Q: The target is an HPt domain-containing protein from Vibrio: MLDFNTIKAMVDNDEDVIMVLLATYLEDYGDCVDKITTLVESHDWHELFLFSHSLKGTLKIIGENSVTQRLENIEHAARQNQAPLNEDLEHAKSELAAIQSQIQHYLANENAYE

The starting antibody Fv, numbered sequentially along each chain, is: VH: EVQLVQSGAEVKKPGASVKVSCKASGYTKYDYRTYWVRQAPGQGLEWIGEINLVFGRLNFNEKFKSRATLTVDTSTSTAYLELSSLRSEDTAVYYCARGFGGAYWGQGTLVTVSS VL: DIQMTQSPSSLSASVGDRVTITCKASQNISKSLAWFQQKPGKAPKGLIRSASILQSGVPSRFSGSGSGTDFTLTISSLQPEDFATYYCQQHSFLDKTFGQGTKVEIK

In silico complex, binder last:
Amino acid sequence: MLDFNTIKAMVDNDEDVIMVLLATYLEDYGDCVDKITTLVESHDWHELFLFSHSLKGTLKIIGENSVTQRLENIEHAARQNQAPLNEDLEHAKSELAAIQSQIQHYLANENAYE
Amino acid sequence: EVQLVQSGAEVKKPGASVKVSCKASGYTKYDYRTYWVRQAPGQGLEWIGEINLVFGRLNFNEKFKSRATLTVDTSTSTAYLELSSLRSEDTAVYYCARGFGGAYWGQGTLVTVSS
Amino acid sequence: DIQMTQSPSSLSASVGDRVTITCKASQNISKSLAWFQQKPGKAPKGLIRSASILQSGVPSRFSGSGSGTDFTLTISSLQPEDFATYYCQQHSFLDKTFGQGTKVEIK
């Protein structure tokens, strides 16, 4: 889950920077649950490694530290050409969907004031 | 409205470098990401790479990774593409683009590489 | 490498026709696909992002659909200003690949 107080502190409460950061995340990773699902089902371990590594790094930049641990496990399994543990996949997909909902809610509330 | 204005046409010899600028003006609320695309005469669009200042990332088409440099001068809102070790097949119109899904494009910069 | 294949490569159509252009990805890209219009001598123009979301100022006669590997751009009633080349581009992978283009010509 994202902590918006942490994100705000990182950017000195610059709301324009927050909006850009969150909107850019949705552009790059708005489909991440579908993409992880597809890459696992197709056994495309190389692309799963690349995607999970990129997504983990991005989430760390915005101060996320829960699903990034699951993504690290997924990344490690994929690097070794192995299917990730179902537990890690289930938790990662659930947490990523929740993060997407947090971001969508935040962006919608800002647009409502304009 | 966002306007992207690129530097003028360039003629270069093989082995040289070219640096194309892309200055944003007008309203640019969301944009610290710049895409670079080129189009050789009579050909389709070819993605070169992008610079994403939001996440501090550079992504390149592998074809260009060793020869392309992407930078941004935030004080002037100007992005730059530098392409080194030019060859005749690098002759193309070079475009910058910004915005989600490539909403805004520069007018293009013709780079001609001739021996 | 993700290959993006457009069909047809070109088509001839009359004003008022319904035009459909397809784009097929070599791998699943979910909904991470954009459509662009380019007229001769001009820069490309963004039409659609995320497979189906119209860019600002784009006429409602344009629509996009699809997910996974198969995508469609539809122009419901072709207008004179719509004669152009259309490109798809995937944003799912780091190498943001374009399709080869579809030229829409006047019949």
């Amino acid at each position: 889950m994202l902590d918006f107080n942490t994100i705000k502190a990182m950017v000195d409460n610059d709301e324009d920077v927050i909006m850009v950061l969150l909107a850019t995340y949705l552009e790059d990773y708005g489909d991440c649950v579908d993409k992880i699902t597809t890459l696992v089902e197709s056994h495309d371990w190389h692309e799963l490694f690349l995607f999970s590594h990129s997504l983990k790094g991005t989430l760390k930049i915005i101060g996320e530290n829960s699903v990034t641990q699951r993504l690290e496990n997924i990344e490690h399994a994929a690097r070794q050409n192995q299917a990730p543990l179902n537990e890690d996949l289930e938790h990662a997909k659930s947490e990523l969907a929740a993060i997407q909902s947090q971001i969508q809610h935040y962006l919608a509330n800002e647009n409502a004031y304009e | 409205e966002v306007q992207l204005v690129q530097s003028g046409a360039e003629v270069k010899k093989p082995g040289a470098s070219v640096k194309v600028s892309c200055k944003a003006s007008g309203y640019t609320k969301y944009d610290y990401r710049t895409y670079w695309v080129r189009q050789a005469p009579g050909q389709g669009l070819e993605w070169i790479g992008e610079i994403n200042l939001v996440f501090g990332r550079l992504n390149f088409n592998e074809k260009f990774k060793s020869r392309a440099t992407l930078t941004v001068d935030t004080s002037t809102s100007t992005a730059y593409l530098e392409l080194s070790s030019l060859r005749s097949e690098d002759t193309a119109v070079y475009y910058c683009a910004r915005g989600f899904g490539g909403a805004y494009w520069g007018q293009g910069t013709l780079v001609t590489v001739s021996s | 490498d993700i290959q993006m294949t457009q069909s047809p490569s070109s088509l001839s159509a009359s004003v008022g026709d319904r035009v459909t252009i397809t784009c097929k990805a070599s791998q699943n890209i979910s909904k991470s696909l954009a459509w662009f219009q380019q007229k001769p001598g001009k820069a490309p123009k963004g039409l659609i992002r995320s497979a189906s979301i119209l860019q600002s100022g784009v006429p409602s006669r344009f629509s996009g659909s699809g997910s996974g590997t198969d995508f469609t751009l539809t122009i419901s009633s072709l207008q004179p200003e719509d004669f152009a080349t259309y490109y798809c581009q995937q944003h799912s992978f780091l190498d943001k690949t374009f399709g080869q283009g579809t030229k829409v010509e006047i019949k």

A: All structures and binding effects here are computed predictions, not measurements.

Q: I only have budget for candidates that improve binding. Does heavy-chain Y30H with F55D qualify?

A: It doesn't; predicted binding drops sharply. Heavy-chain Y30 originally rests on target M19 and V20, and F55 on target L21, T24, Y25, T58 and I61. The candidate cannot be placed reliably, but a charged aspartate probably suits that largely nonpolar patch poorly.

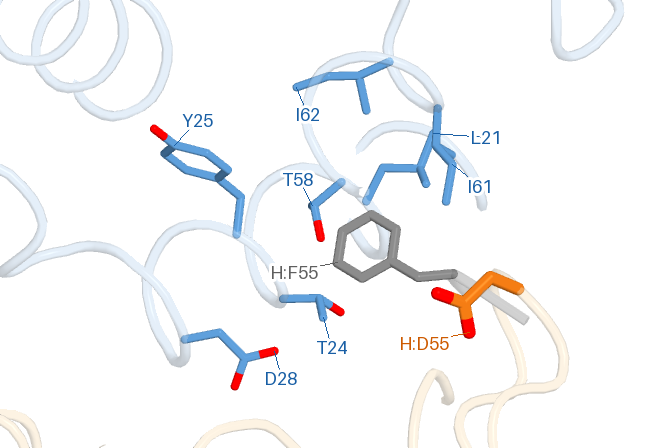
Heavy-chain F55D, with the old side chain gray, the new one orange, and target residues including L21, Y25 and I61 blue. Each close-up shows one of several predicted models, with close polar atoms joined by dashes; the discussion ignores those that don't recur across predictions.

Q: Can heavy-chain Y30G with light-chain S30G be regarded as beneficial?

A: No, it is predicted to be inconsequential. The heavy-chain glycine only grazes target V17 and V20, and the light-chain glycine keeps little of serine's contact with target D31. Other contacts may compensate: target E27, for instance, trades its salt bridge with heavy-chain R33 for one with light-chain R49.

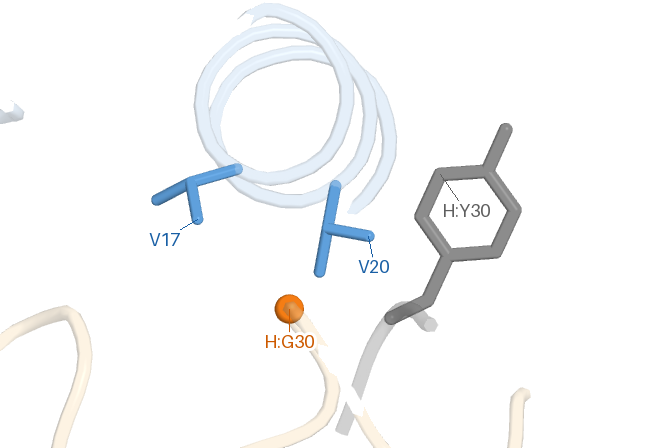
Heavy-chain Y30G near target V17 and V20, with the old binder overlaid on the new pose.

Q: How does heavy-chain Y30H with F55I affect binding strength?

A: Predicted strength decreases. The histidine sits against target V17, while the isoleucine retains only target I61 from phenylalanine's broad footprint. Being hydrophobic may not be enough without the ring's reach.

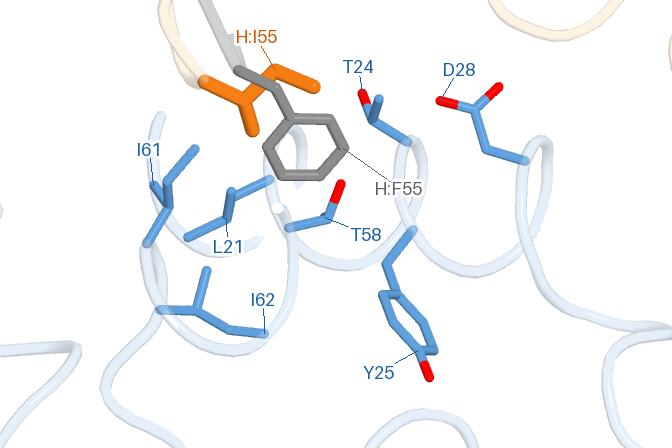
Heavy-chain F55I with target L21, T24, Y25, T58 and I61.

Q: Do light-chain I29V, S30F and L94R strengthen binding?

A: Yes, greatly, in the predictions, and this candidate becomes the reference. Where serine meets only target D31, phenylalanine lies across D31, D34, K35 and T38. Light-chain V29 has no lasting contact, and light-chain R94 just brushes target H46 and L50. The ring covering the helix is the likeliest contributor, though no substitution is tested alone.

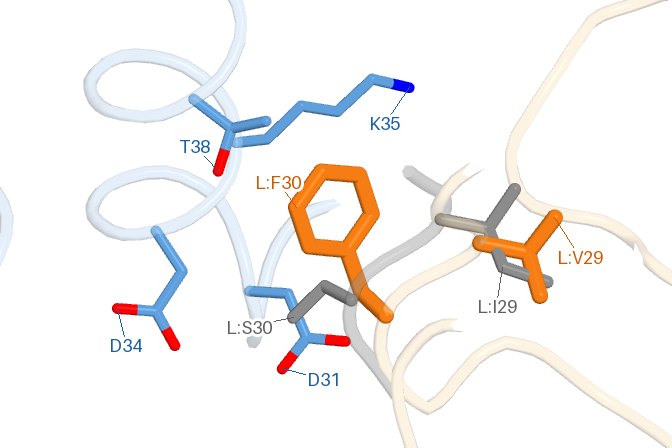
Light-chain S30F and I29V with target D31, D34, K35 and T38.

Q: Relative to the reference, is heavy-chain Y30L with light-chain R49Y tighter or looser?

A: Looser, as modelled. In this reference, heavy-chain Y30 hydrogen-bonds to target D14 and leans on D16 and V17; leucine lacks the hydroxyl and meets target V20 instead. Light-chain framework position 49 has no stable contact before or after, so its share is unclear.

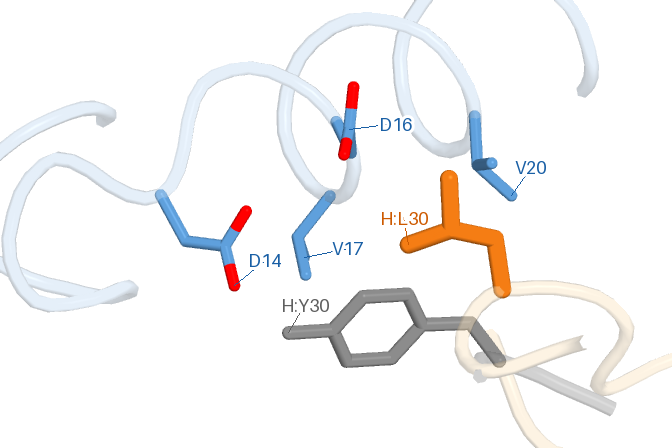
Heavy-chain Y30L with target D14, D16, V17 and V20.

Q: Are heavy-chain Y30N, F55L and R57Y likely to make the binder stickier?

A: No, it is expected to be less sticky. The arginine's hydrogen bonds to target Y29, T58 and the S54 backbone give way to a tyrosine bond with target D28. The leucine misses target Y25 and I61, and the asparagine only skims target V20. Any of these losses could matter.

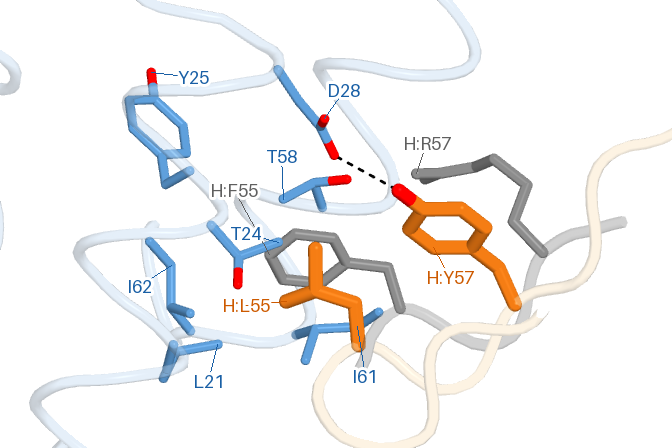
Heavy-chain F55L and R57Y with target T24, Y25, D28 and T58.

Q: Would light-chain F30V, S92D and F93L earn a place in my budget?

A: They wouldn't; computed binding goes down. The aspartate forms a salt bridge with target K35, but the valine loses target D31, and the leucine leaves target K35 and E47 for D28 and Y29. The new charge pair apparently cannot offset the other changes.

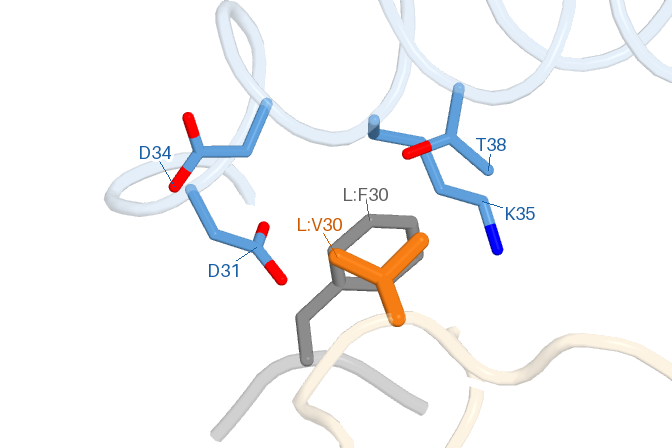
Light-chain F30V with target D31, D34, K35 and T38.

Q: Is heavy-chain R33Q with light-chain S32K and S92E beneficial?

A: No, it is predicted to be highly detrimental. The glutamine gives up arginine's salt bridge to target D28. The lysine reaches D28 but sits near target K35, where like charges may repel. The glutamate pairs with K35, again without rescuing the candidate.

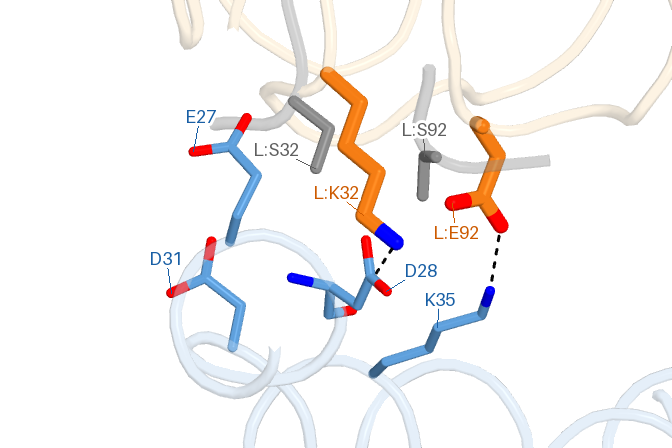
Light-chain S32K and S92E with target E27, D28, D31 and K35.

Q: What is the impact of heavy-chain G101S with light-chain S32T?

A: Modelled binding strength decreases. Heavy-chain S101 hydrogen-bonds to target E27, which the glycine only grazes, while light-chain T32 stays in faint contact with target D31. These contacts don't explain the decline.

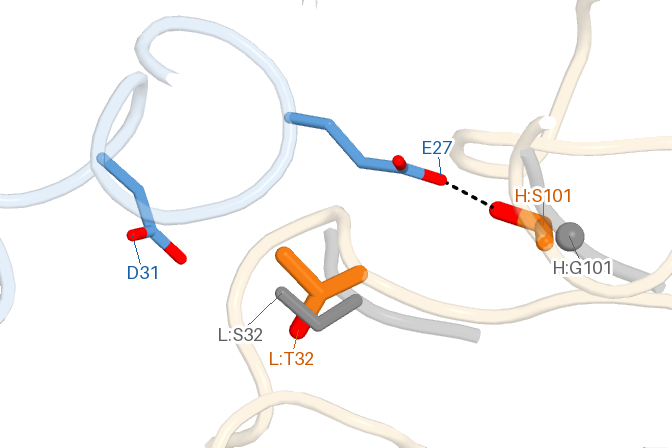
Heavy-chain G101S and light-chain S32T with target E27 and D31.

Q: Does heavy-chain F100L with light-chain F93N strengthen binding?

A: No, predicted binding stays about the same. The leucine keeps target A23 and E27 but not T24, and the asparagine lets go of target K35 and E47. A new salt bridge from heavy-chain R57 to target D28 may make up the difference.

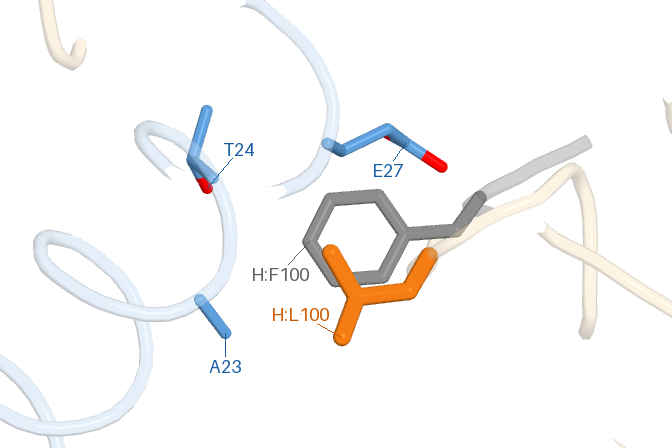
Heavy-chain F100L with target A23, T24 and E27.

Q: Is the candidate with light-chain F30W and K31P tighter or looser than the reference?

A: Far looser, by prediction. Neither new residue holds on to the target, so phenylalanine's packing along the helix and lysine's backbone hydrogen bond to target D31 both vanish. Proline has no backbone NH to donate, and tryptophan may be too bulky here; either could be responsible.

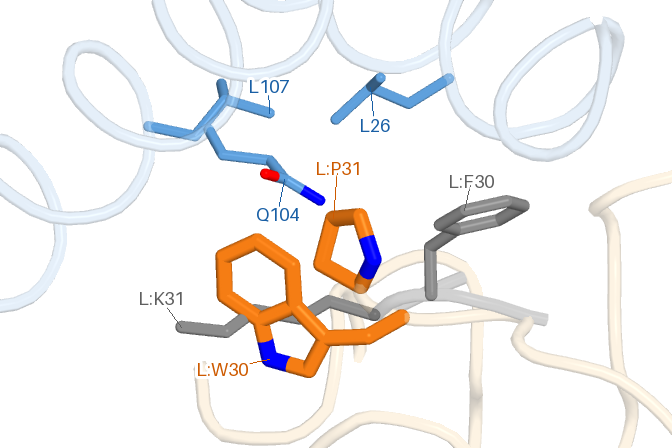
Light-chain F30W and K31P with target L26, Q104 and L107, the old binder overlaid on the new pose.

Q: Are light-chain F30L and F93I likely to make it stickier?

A: No, binding is expected to be about unchanged. The leucine still covers target D31, D34 and K35, while light-chain N28 takes over target T38. The isoleucine shifts to target D28 and Y29, and light-chain R94 gains a salt bridge with target E47, so losses and gains seem to balance.

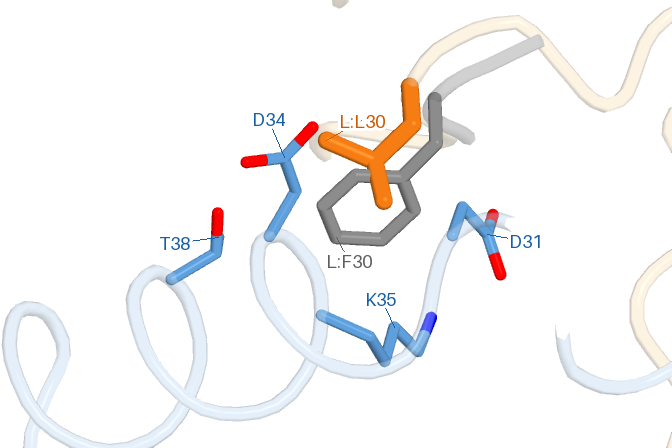
Light-chain F30L with target D31, D34, K35 and T38.

Q: Does heavy-chain V54L with light-chain H91R qualify for my budget?

A: It qualifies; predicted binding goes up, making this the reference. The contacts offer little explanation: leucine meets target L21 and T24 as valine does, and arginine, like histidine, only brushes target E27. A larger nonpolar side chain, or positive charge near that glutamate, might help.

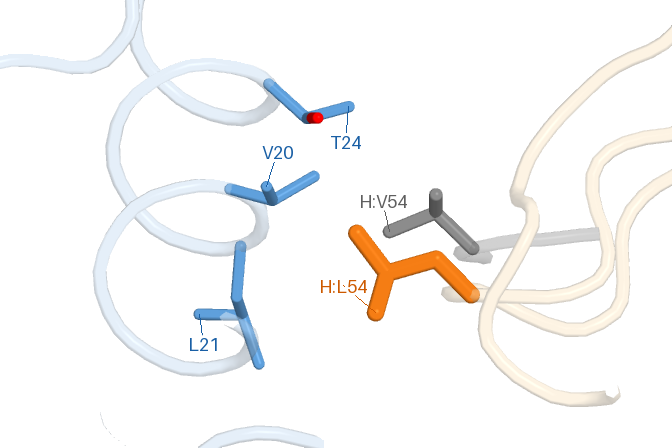
Heavy-chain V54L with target V20, L21 and T24.

Q: Can heavy-chain F55W and F100L be regarded as beneficial?

A: Yes, they are predicted to be beneficial, and both join the reference. The tryptophan keeps target T24 and T58, trades I61 for L21 and Y25, and hydrogen-bonds to D28, which phenylalanine's ring cannot do. The leucine preserves the contacts with target A23, T24 and E27. That points toward the tryptophan, without isolating it.

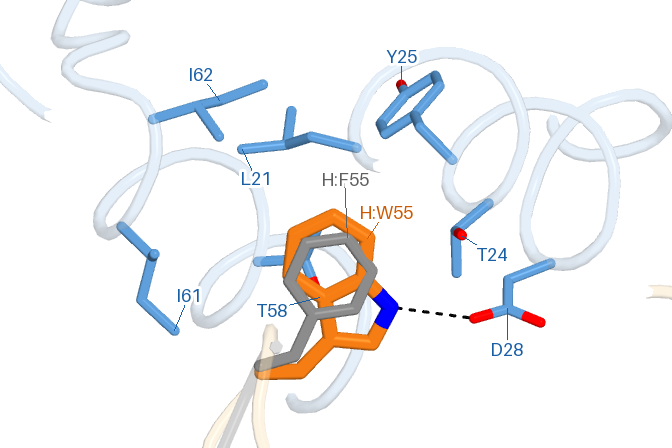
Heavy-chain F55W with target L21, T24, Y25, D28 and T58.

Q: What do heavy-chain Y35L and light-chain S92R do to binding strength?

A: Computed strength decreases steeply. The serine's hydrogen bonds to target K35 are replaced by a positive charge pressed against that lysine, a likely source of repulsion. The leucine loses tyrosine's faint contact with target E27, and the reference's salt bridge from light-chain R91 to E27 also disappears.

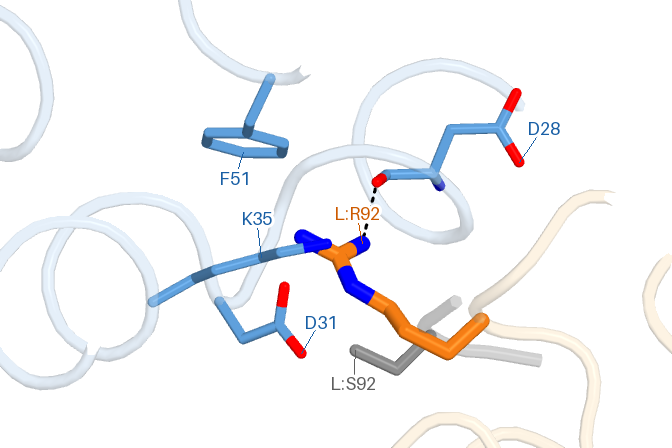
Light-chain S92R with target D28, D31, K35 and F51.

Q: Does heavy-chain Y30W with light-chain F93W strengthen binding?

A: No, modelled binding is much the same. Heavy-chain W30 moves from target D16 and V17 to V20. Light-chain W93 adds target L39 to K35 and E47, but light-chain S92 loses its side-chain bond to K35. The larger rings seem merely to redistribute contacts.

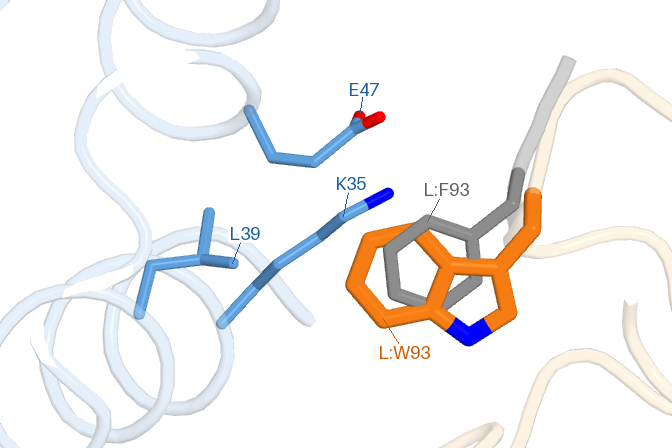
Light-chain F93W with target K35, L39 and E47.

Q: Do heavy-chain Y35L, L54E and L100M give a tighter or looser binder than the reference?

A: Looser, the predictions say. The glutamate puts a charge against target L21 and T24, probably a poorer match than leucine. The methionine keeps target A23 and E27 but loses T24, and heavy-chain L35 again makes no lasting contact.

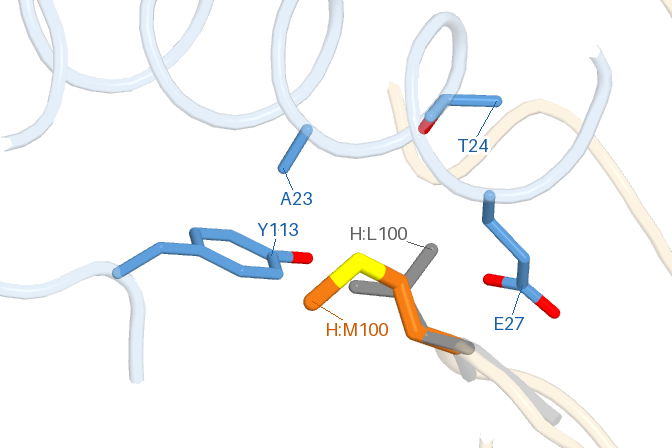
Heavy-chain L100M with target A23, T24, E27 and Y113.

Q: Which design is best overall?

A: The one carrying heavy-chain V54L, F55W and F100L with light-chain I29V, S30F, H91R and L94R. Its interface is modelled with confidence, and it is predicted to bind far better than the starting design: VH: EVQLVQSGAEVKKPGASVKVSCKASGYTKYDYRTYWVRQAPGQGLEWIGEINLLWGRLNFNEKFKSRATLTVDTSTSTAYLELSSLRSEDTAVYYCARGLGGAYWGQGTLVTVSS VL: DIQMTQSPSSLSASVGDRVTITCKASQNVFKSLAWFQQKPGKAPKGLIRSASILQSGVPSRFSGSGSGTDFTLTISSLQPEDFATYYCQQRSFRDKTFGQGTKVEIK

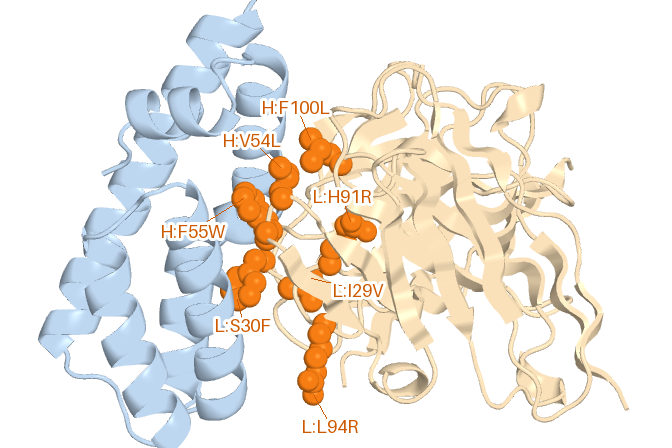
The final complex, with the target pale blue, the binder pale orange and the substituted side chains as orange spheres.

Q: What does this target want from a binder?

A: The predictions favor broad packing against its helices. That means a large aromatic at heavy-chain 55 over target L21, T24, Y25 and T58, supported by nonpolar side chains such as leucine at heavy-chain 54 and 100. At light-chain 30, they favor phenylalanine across target D31, D34, K35 and T38, with leucine apparently tolerated.

They also favor matched polar partners: arginines at heavy-chain 33 and light-chain 91 for the target's acidic E27 and D28 patch, heavy-chain R57 bonding to target Y29, S54 and T58, and a small serine at light-chain 92 for target K35. Heavy-chain 30 and light-chain 93 look more forgiving.

Because the substitutions come in groups, the warnings are inferences. The predictions argue against smaller side chains at heavy-chain 55, acids at heavy-chain 54 or 55, leucine at heavy-chain 35, either charge at light-chain 92, positive charge beside target K35, and tryptophan with proline at light-chain 30 and 31.